# Mutations in a minibinder against UDP-2-acetamido-2,6-dideoxy-beta-L-talose 4-dehydrogenase

The target was bacterial UDP-2-acetamido-2,6-dideoxy-beta-L-talose 4-dehydrogenase.

Target sequence: MYSTYLSYLPSTDFSYPLLMNVDDRGSFTEFIKTPDRGQVSVNISKPGITKGNHWHHTKNEKFLVVSGKGVIRFRHVNDDEIIEYYVSGDKLEVVDIPVGYTHNIENLGDTDMVTIMWVNEMFDPNQPDTYFLEV

Starting binder sequence: GDEEEEEEFERFKEEIEEFFEEEREEALEFVVKKMKKNNKGKEDKKEFKKKVKKIKKILREFFREIPYNELESLRQ

In silico complex, binder last:
């Protein structure tokens, strides 16, 4: 049965394959993209991998480690104090990363680390708002 | 009239919310698959289901409500 309602949503497809970005460090898969409520993605980091070391002018993020263990580090770009949150899938904790904080996440375990990541804005390749700065 | 427009908007709102619920379920299924692979299937089934339920609740809190103006943007 053909739904006329769905024909009025040309920019959306209710059944489409996920785009998984895989490399030798792990993977990053985008799931939920909205114009105004942000984006949810799932990151897989192999043991010993650190990802990140960047900050944003207008993007804030939320990280939730659901499997494995690691550390989330961040500091304000104008400050020297490093804040660390040790995280694991055994304790579900949402870590908020404010705008203006450079941050990274490191897998401290011997298994893949599975992290759900939210950001308040979708990635725009024309205005990426992502600046490298080592924590 | 105006009543018909409100009913159409409510139906549109419900369909958009259902779409995002389906998206959350897909993300959850992917995460669950990776968690099982990571644990090699050795977790207690009851505790694993409880953890998955908690993750689902957290995902819903990321997108708890869609404001009216955002719904209008999606109709464009």

All structures and binding changes described here were computed predictions, not measurements.

## F30→V and S73→H

The predicted result of F30→V with S73→H was weaker binding, so the starting design remained the baseline. In binder helix 1, F30 had lain against target M20, F31 and V42, whereas valine reached only F31. S73 in helix 2 had only grazed target D36, and histidine made no lasting contact. Loss of the large ring was the likelier cause, although neither mutation was tested alone.

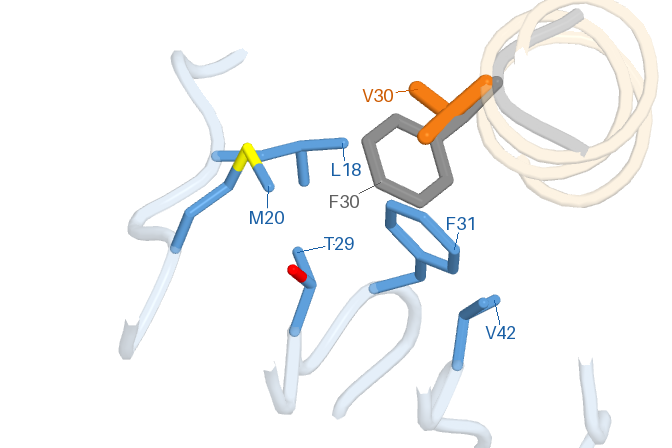
F30→V, with the old side chain in gray, the new one in orange, and target L18, M20, T29, F31 and V42 in blue. Throughout, dashed lines are the polar contacts of just the one model drawn; the description keeps to bonds found in a majority of the models.

## M35→V and F63→W

Modeling suggested that, upon M35→V and F63→W, the binder lost much of its affinity, and both were discarded. Binder M35 had touched target V66, while F63 in helix 2 had sat among target I32, T34, R37, V40 and W118. The variant could not be placed reliably, so crowding by tryptophan and lost reach with valine remained conjectures.

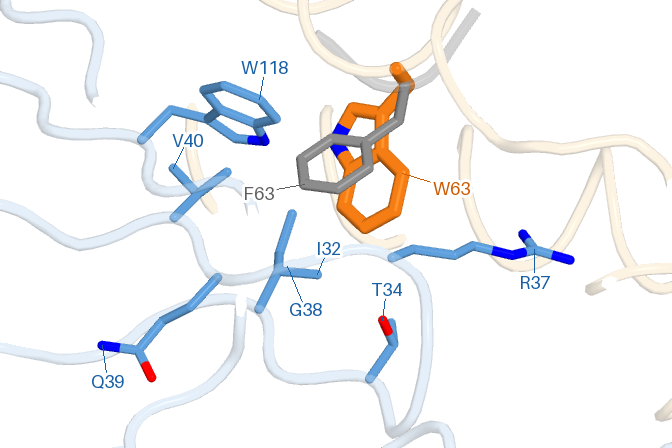
F63→W with target I32, T34, R37, V40 and W118.

## F12→E and L59→F

In summary, F12→E with L59→F was a predicted setback and was not kept. In binder helix 1, glutamate gave up the packing of F12 against target Y5 and merely brushed S3. In helix 2, F59 met target I116 as leucine had. The binder also shifted, separating its F19 from target F14, so reduced aromatic packing may have contributed.

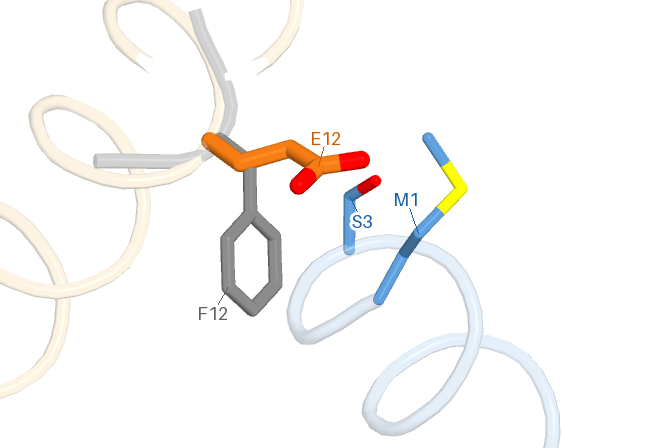
F12→E with target M1 and S3, the old binder superimposed on the new pose.

## F19→R and F62→R

Within the binder, F19→R and F62→R left predicted affinity about the same, and the baseline stood. R19 lost the contact with target F14. Binder F62 had rested on target K62, V94 and W118; arginine kept V94 and formed a salt bridge with target D96, but lay near the like-charged K62. The pose moved, and gains and losses plausibly cancelled.

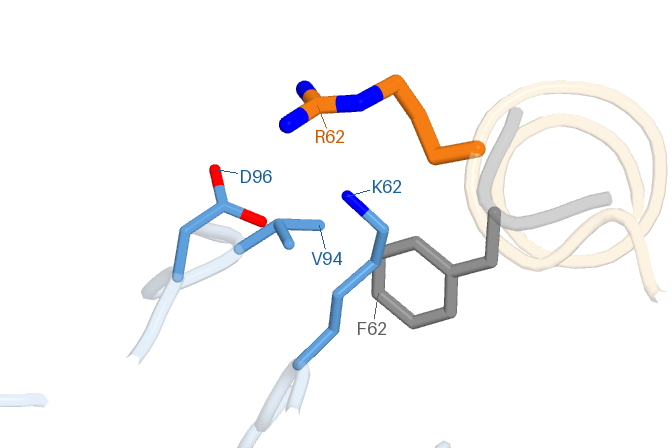
F62→R with target K62, V94 and D96, the old binder superimposed on the new pose.

## E23→R and F62→M

For E23→R with F62→M, the finding was that predicted binding improved, and this variant became the baseline. In binder helix 1, E23 had touched only target I32, whereas the longer arginine also reached the loop residues Y16 and L18. Binder M62 retained target K62, V94 and W118, adding I116 and a backbone hydrogen bond to W118. Arginine's reach and methionine's flexibility could both have helped, despite some lost packing at binder N38 and F63.

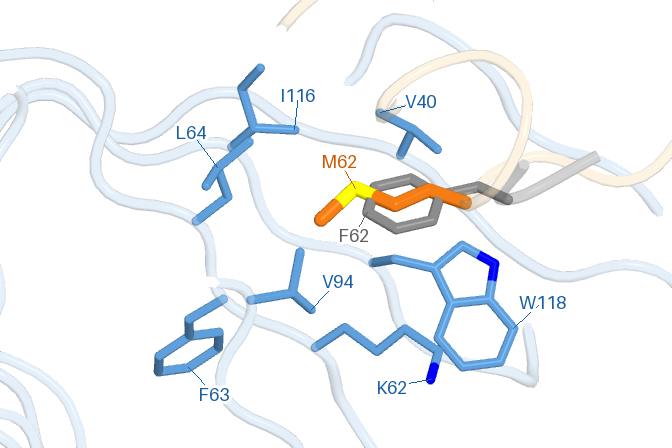
F62→M with target V40, K62, L64, V94, I116 and W118.

## K54→L and F63→Y

Modeling indicated that the binder lost affinity upon K54→L and F63→Y, and neither was retained. In helix 2, leucine lay against target L92 just as lysine had. Binder Y63 kept target I32 and V40 but lost T34. An added hydroxyl may have suited this largely nonpolar site poorly, consistent with the earlier decline in the variant carrying tryptophan there.

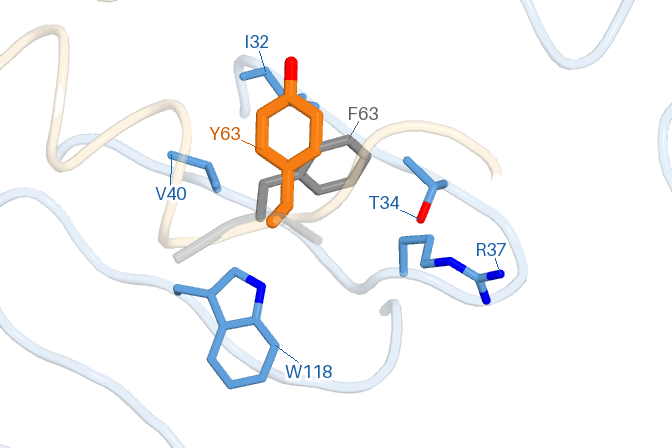
F63→Y with target I32, T34, R37, V40 and W118.

## E14→K and L28→F

Overall, E14→K with L28→F was a computed setback and was dropped. Neither helix 1 position engaged the target steadily, before or after. Elsewhere, binder V31 left target V66, and binder E70 lost a salt bridge to target R37, while binder E65 gained a backbone hydrogen bond to that arginine. Contacts at the mutated sites did not explain the decline.

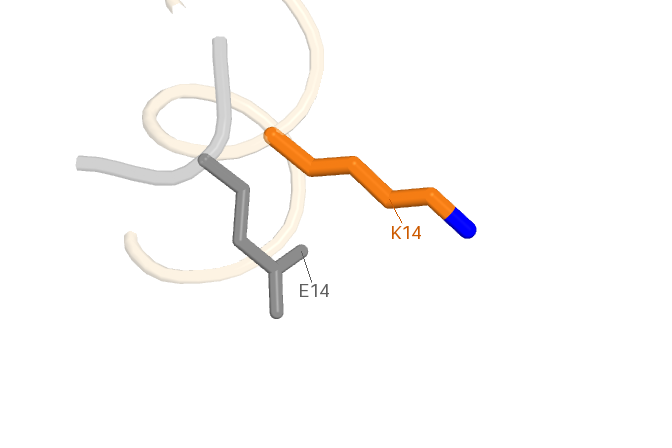
E14→K, with no target residue near enough to draw.

## R23→I and K51→F

The R23→I and K51→F mutations sharply decreased the binder's predicted affinity and were rejected. Binder R23 had spanned target Y16, L18 and I32, and K51 in helix 2 had hydrogen-bonded to the backbone of target V66 and G89. No dependable pose emerged for the variant. Isoleucine lacks arginine's length and a phenyl ring cannot replace lysine's hydrogen bonds, so either mutation could have been responsible.

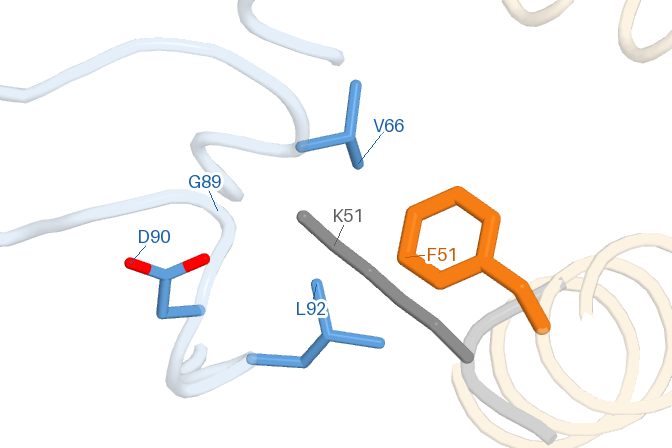
K51→F with target V66, G89, D90 and L92.

## R23→E and I58→V

The outcome for R23→E with I58→V was a large deterioration in predicted binding, leaving the baseline in place. Restoring glutamate at binder position 23 removed the contacts with target Y16 and L18, sparing only I32. In helix 2, V58 kept target L64 and added V94. This pattern pointed to the loss of arginine, without excluding a cost from the smaller valine.

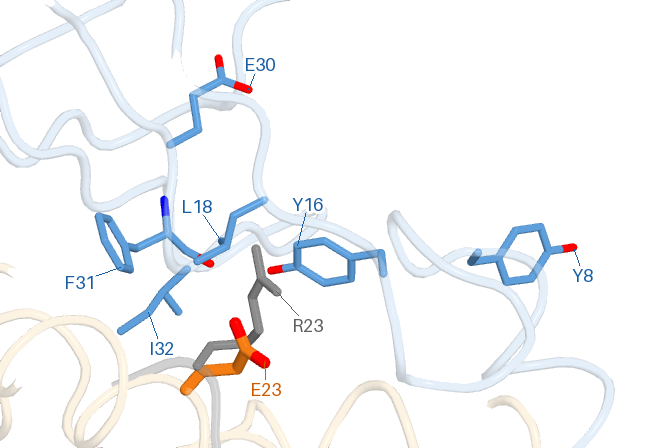
R23→E with target Y16, L18, E30, F31 and I32.

## K34→N and R64→G

In the models, the binder roughly retained its affinity upon K34→N and R64→G, which were not carried forward. In helix 1, K34 had lain across target I44 and V114, and the shorter asparagine kept only I44. Binder R64 had scarcely reached target R37, and glycine made no steady contact. Neither long side chain appeared essential.

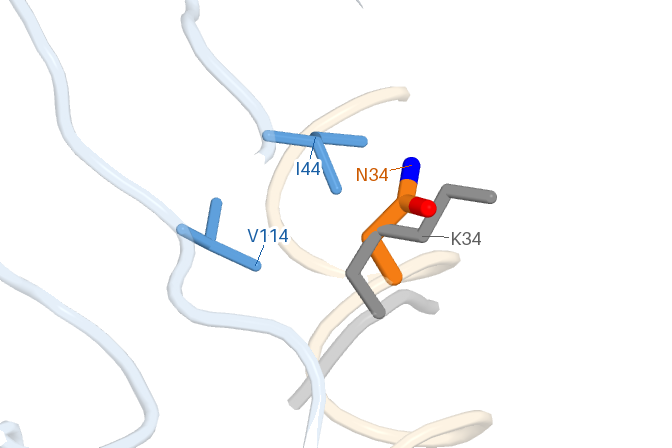
K34→N with target I44 and V114.

## E26→Y and F30→L

Taken together, E26→Y and F30→L were a major predicted setback and were discarded. Binder Y26 kept glutamate's contact with target F31 and added Y16. Binder L30 held target F31 and V42 but lost M20 and I44. As with valine earlier, an aliphatic replacement covered less of this hydrophobic patch, suggesting that the breadth of phenylalanine mattered.

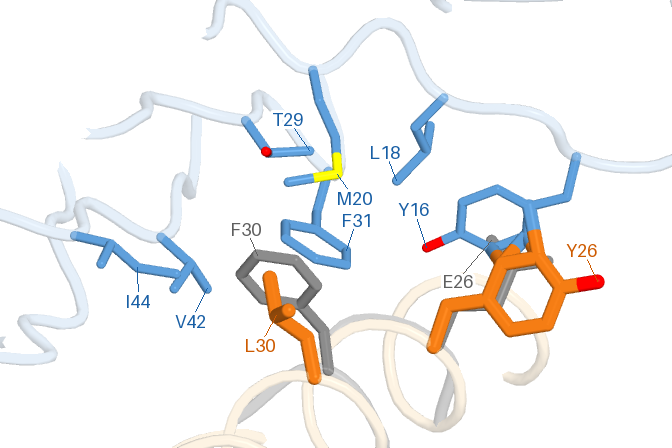
F30→L and E26→Y with target Y16, M20, F31, V42 and I44.

## F19→Y and E70→D

Within the binder, F19→Y and E70→D did not appreciably alter computed affinity, and the baseline was kept. Y19 stayed on target F14 but lost Y16. In helix 2, the shorter D70 lost the salt bridge to target R37 and remained near the like-charged D36. That bridge, and the backbone hydrogen bond from binder M62 that also disappeared, seemed dispensable here.

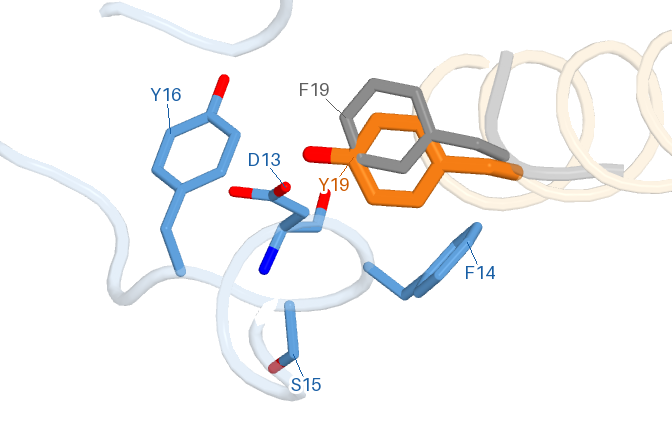
F19→Y with target D13, F14, S15 and Y16.

## K54→R and R60→E

With K54→R and R60→E, predicted binding held steady, and neither was adopted. Binder R54 rested on target L92 as lysine had, presumably because both offer a long aliphatic stem. Binder position 60 had no persistent contact in either form, which may explain why its charge could be reversed.

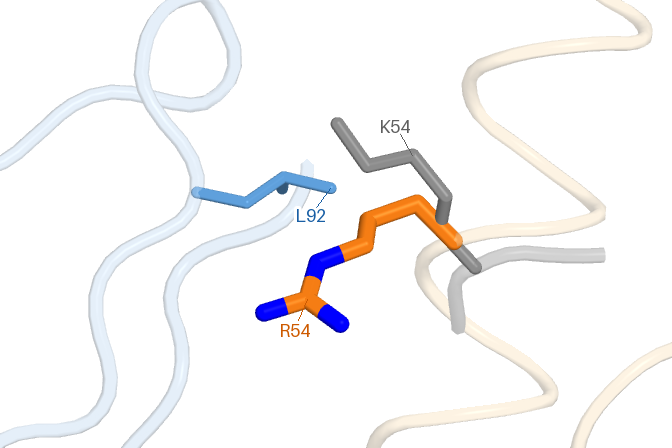
K54→R with target L92.

## E22→P and E65→D

Modeling suggested that affinity was preserved upon E22→P and E65→D, and the baseline did not change. Binder position 22 made no stable contact before or after, and shortening E65 removed only a glancing touch on target R37. Proline usually disrupts helices, and the contacts did not explain its tolerance in helix 1.

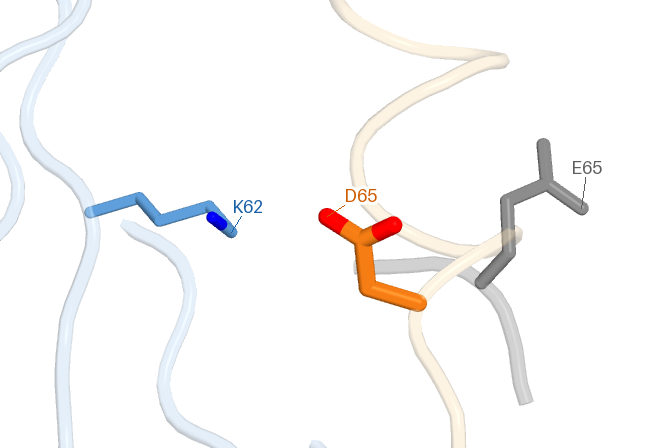
E65→D with target K62, the old binder superimposed on the new pose.

## F12→N and P67→L

In summary, F12→N with P67→L was a predicted improvement and became the baseline. Binder F12 no longer had a steady target contact by this stage, nor did asparagine. In helix 2, P67 had touched target R37, whereas leucine had no regular partner.

The binder shifted, bringing its F19 onto target S15 and I32 and its R23 onto target F31, while its F20 and K51 gave up some contacts. Any benefit was probably indirect. Removing proline might have let the helix settle differently, but the two mutations were not separated.

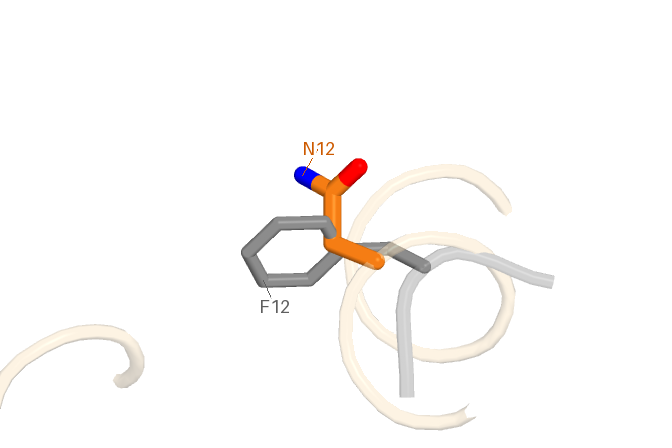
F12→N, with no target residue within drawing range.

## R23→M and K34→Y

The R23→M and K34→Y mutations greatly decreased the binder's modeled affinity and were dropped. In the baseline, R23 lay along target Y16, L18, F31 and I32 and hydrogen-bonded to the backbones of Y16 and F31. Methionine, whose side chain cannot donate such bonds, kept only I32, and the pose moved. Binder Y34 preserved target I44 and V114 and added a hydrogen bond to D112, so the loss of arginine was again the likelier cause.

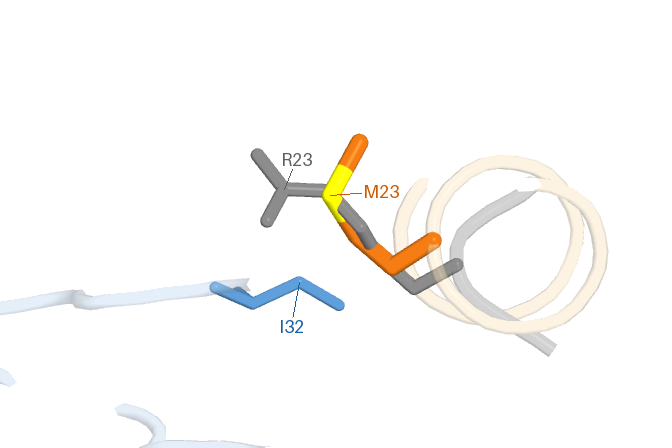
R23→M with target I32, the old binder superimposed on the new pose.

## E22→K and K54→R

For E22→K with K54→R, the prediction was essentially unchanged binding, and the baseline stood. Binder position 22 remained without a steady partner, and R54 again preserved the packing against target L92. Both observations agreed with the earlier neutral variants at these positions.

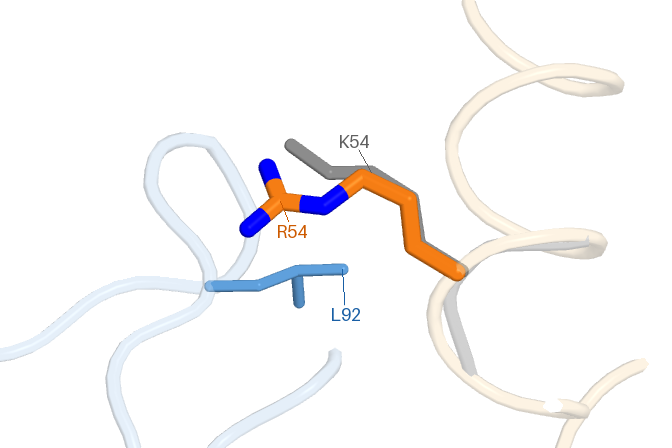
K54→R beside target L92.

## E15→K and E65→S

According to the models, the binder kept its affinity upon E15→K and E65→S, and neither was carried forward. Binder K15 skimmed target T12 and D13, where glutamate had made no lasting contact. Binder E65 had formed a salt bridge with target K62 and leaned on W118; serine instead hydrogen-bonded to W118. One polar interaction may have compensated for the other.

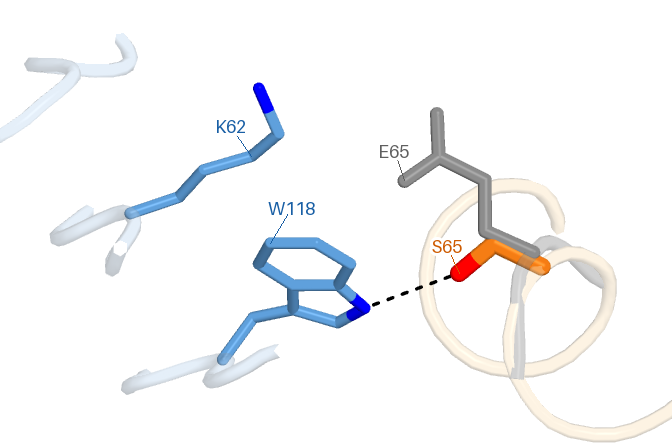
E65→S with target K62 and W118.

## V31→I and I66→V

On balance, V31→I with I66→V was predicted to be neutral and was not adopted. In binder helix 1, I31 kept target V42 and I116 but lost target V66. In helix 2, the smaller valine kept target G38 while losing Q39 and W118. These conservative hydrophobic exchanges apparently left enough packing intact.

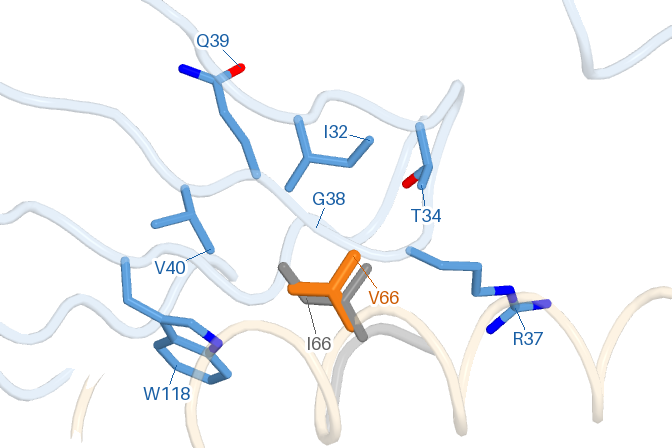
I66→V with target R37, G38, Q39, V40 and W118.

## The design carrying F12→N, E23→R, F62→M and P67→L

The best design combined these four mutations and was predicted to bind far better than the start.

Final binder sequence: GDEEEEEEFERNKEEIEEFFEERREEALEFVVKKMKKNNKGKEDKKEFKKKVKKIKKILREMFREILYNELESLRQ

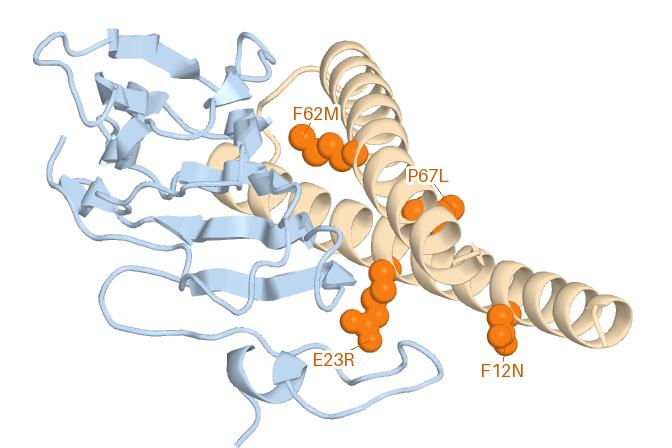
The final complex, with the target in pale blue, the binder in pale orange and side chains differing from the start as orange spheres.

The predictions favored two helices covering the target's hydrophobic strands, with arginine at binder position 23 supplying both extended packing and hydrogen bonds to the target backbone. Every variant replacing that arginine fared far worse, although each carried a second mutation. With the same caveat, they favored phenylalanine at binder positions 30 and 63, facing target F31 and V42, and I32 and V40, respectively, and lysine at 51 to bond with the backbone of target G89. Nonpolar binder residues F19, F20, V31, M35, I55, I58, L59 and M62 filled out the interface.

Binder positions 22 and 65 tolerated varied side chains, and 54 accepted lysine or arginine. N12 and L67 were favored as a pair despite making no steady target contact. The predictions argued against glutamate, isoleucine or methionine at binder position 23, smaller aliphatic residues at 30, larger aromatics at 63, and removal of the hydrogen-bond donor at 51.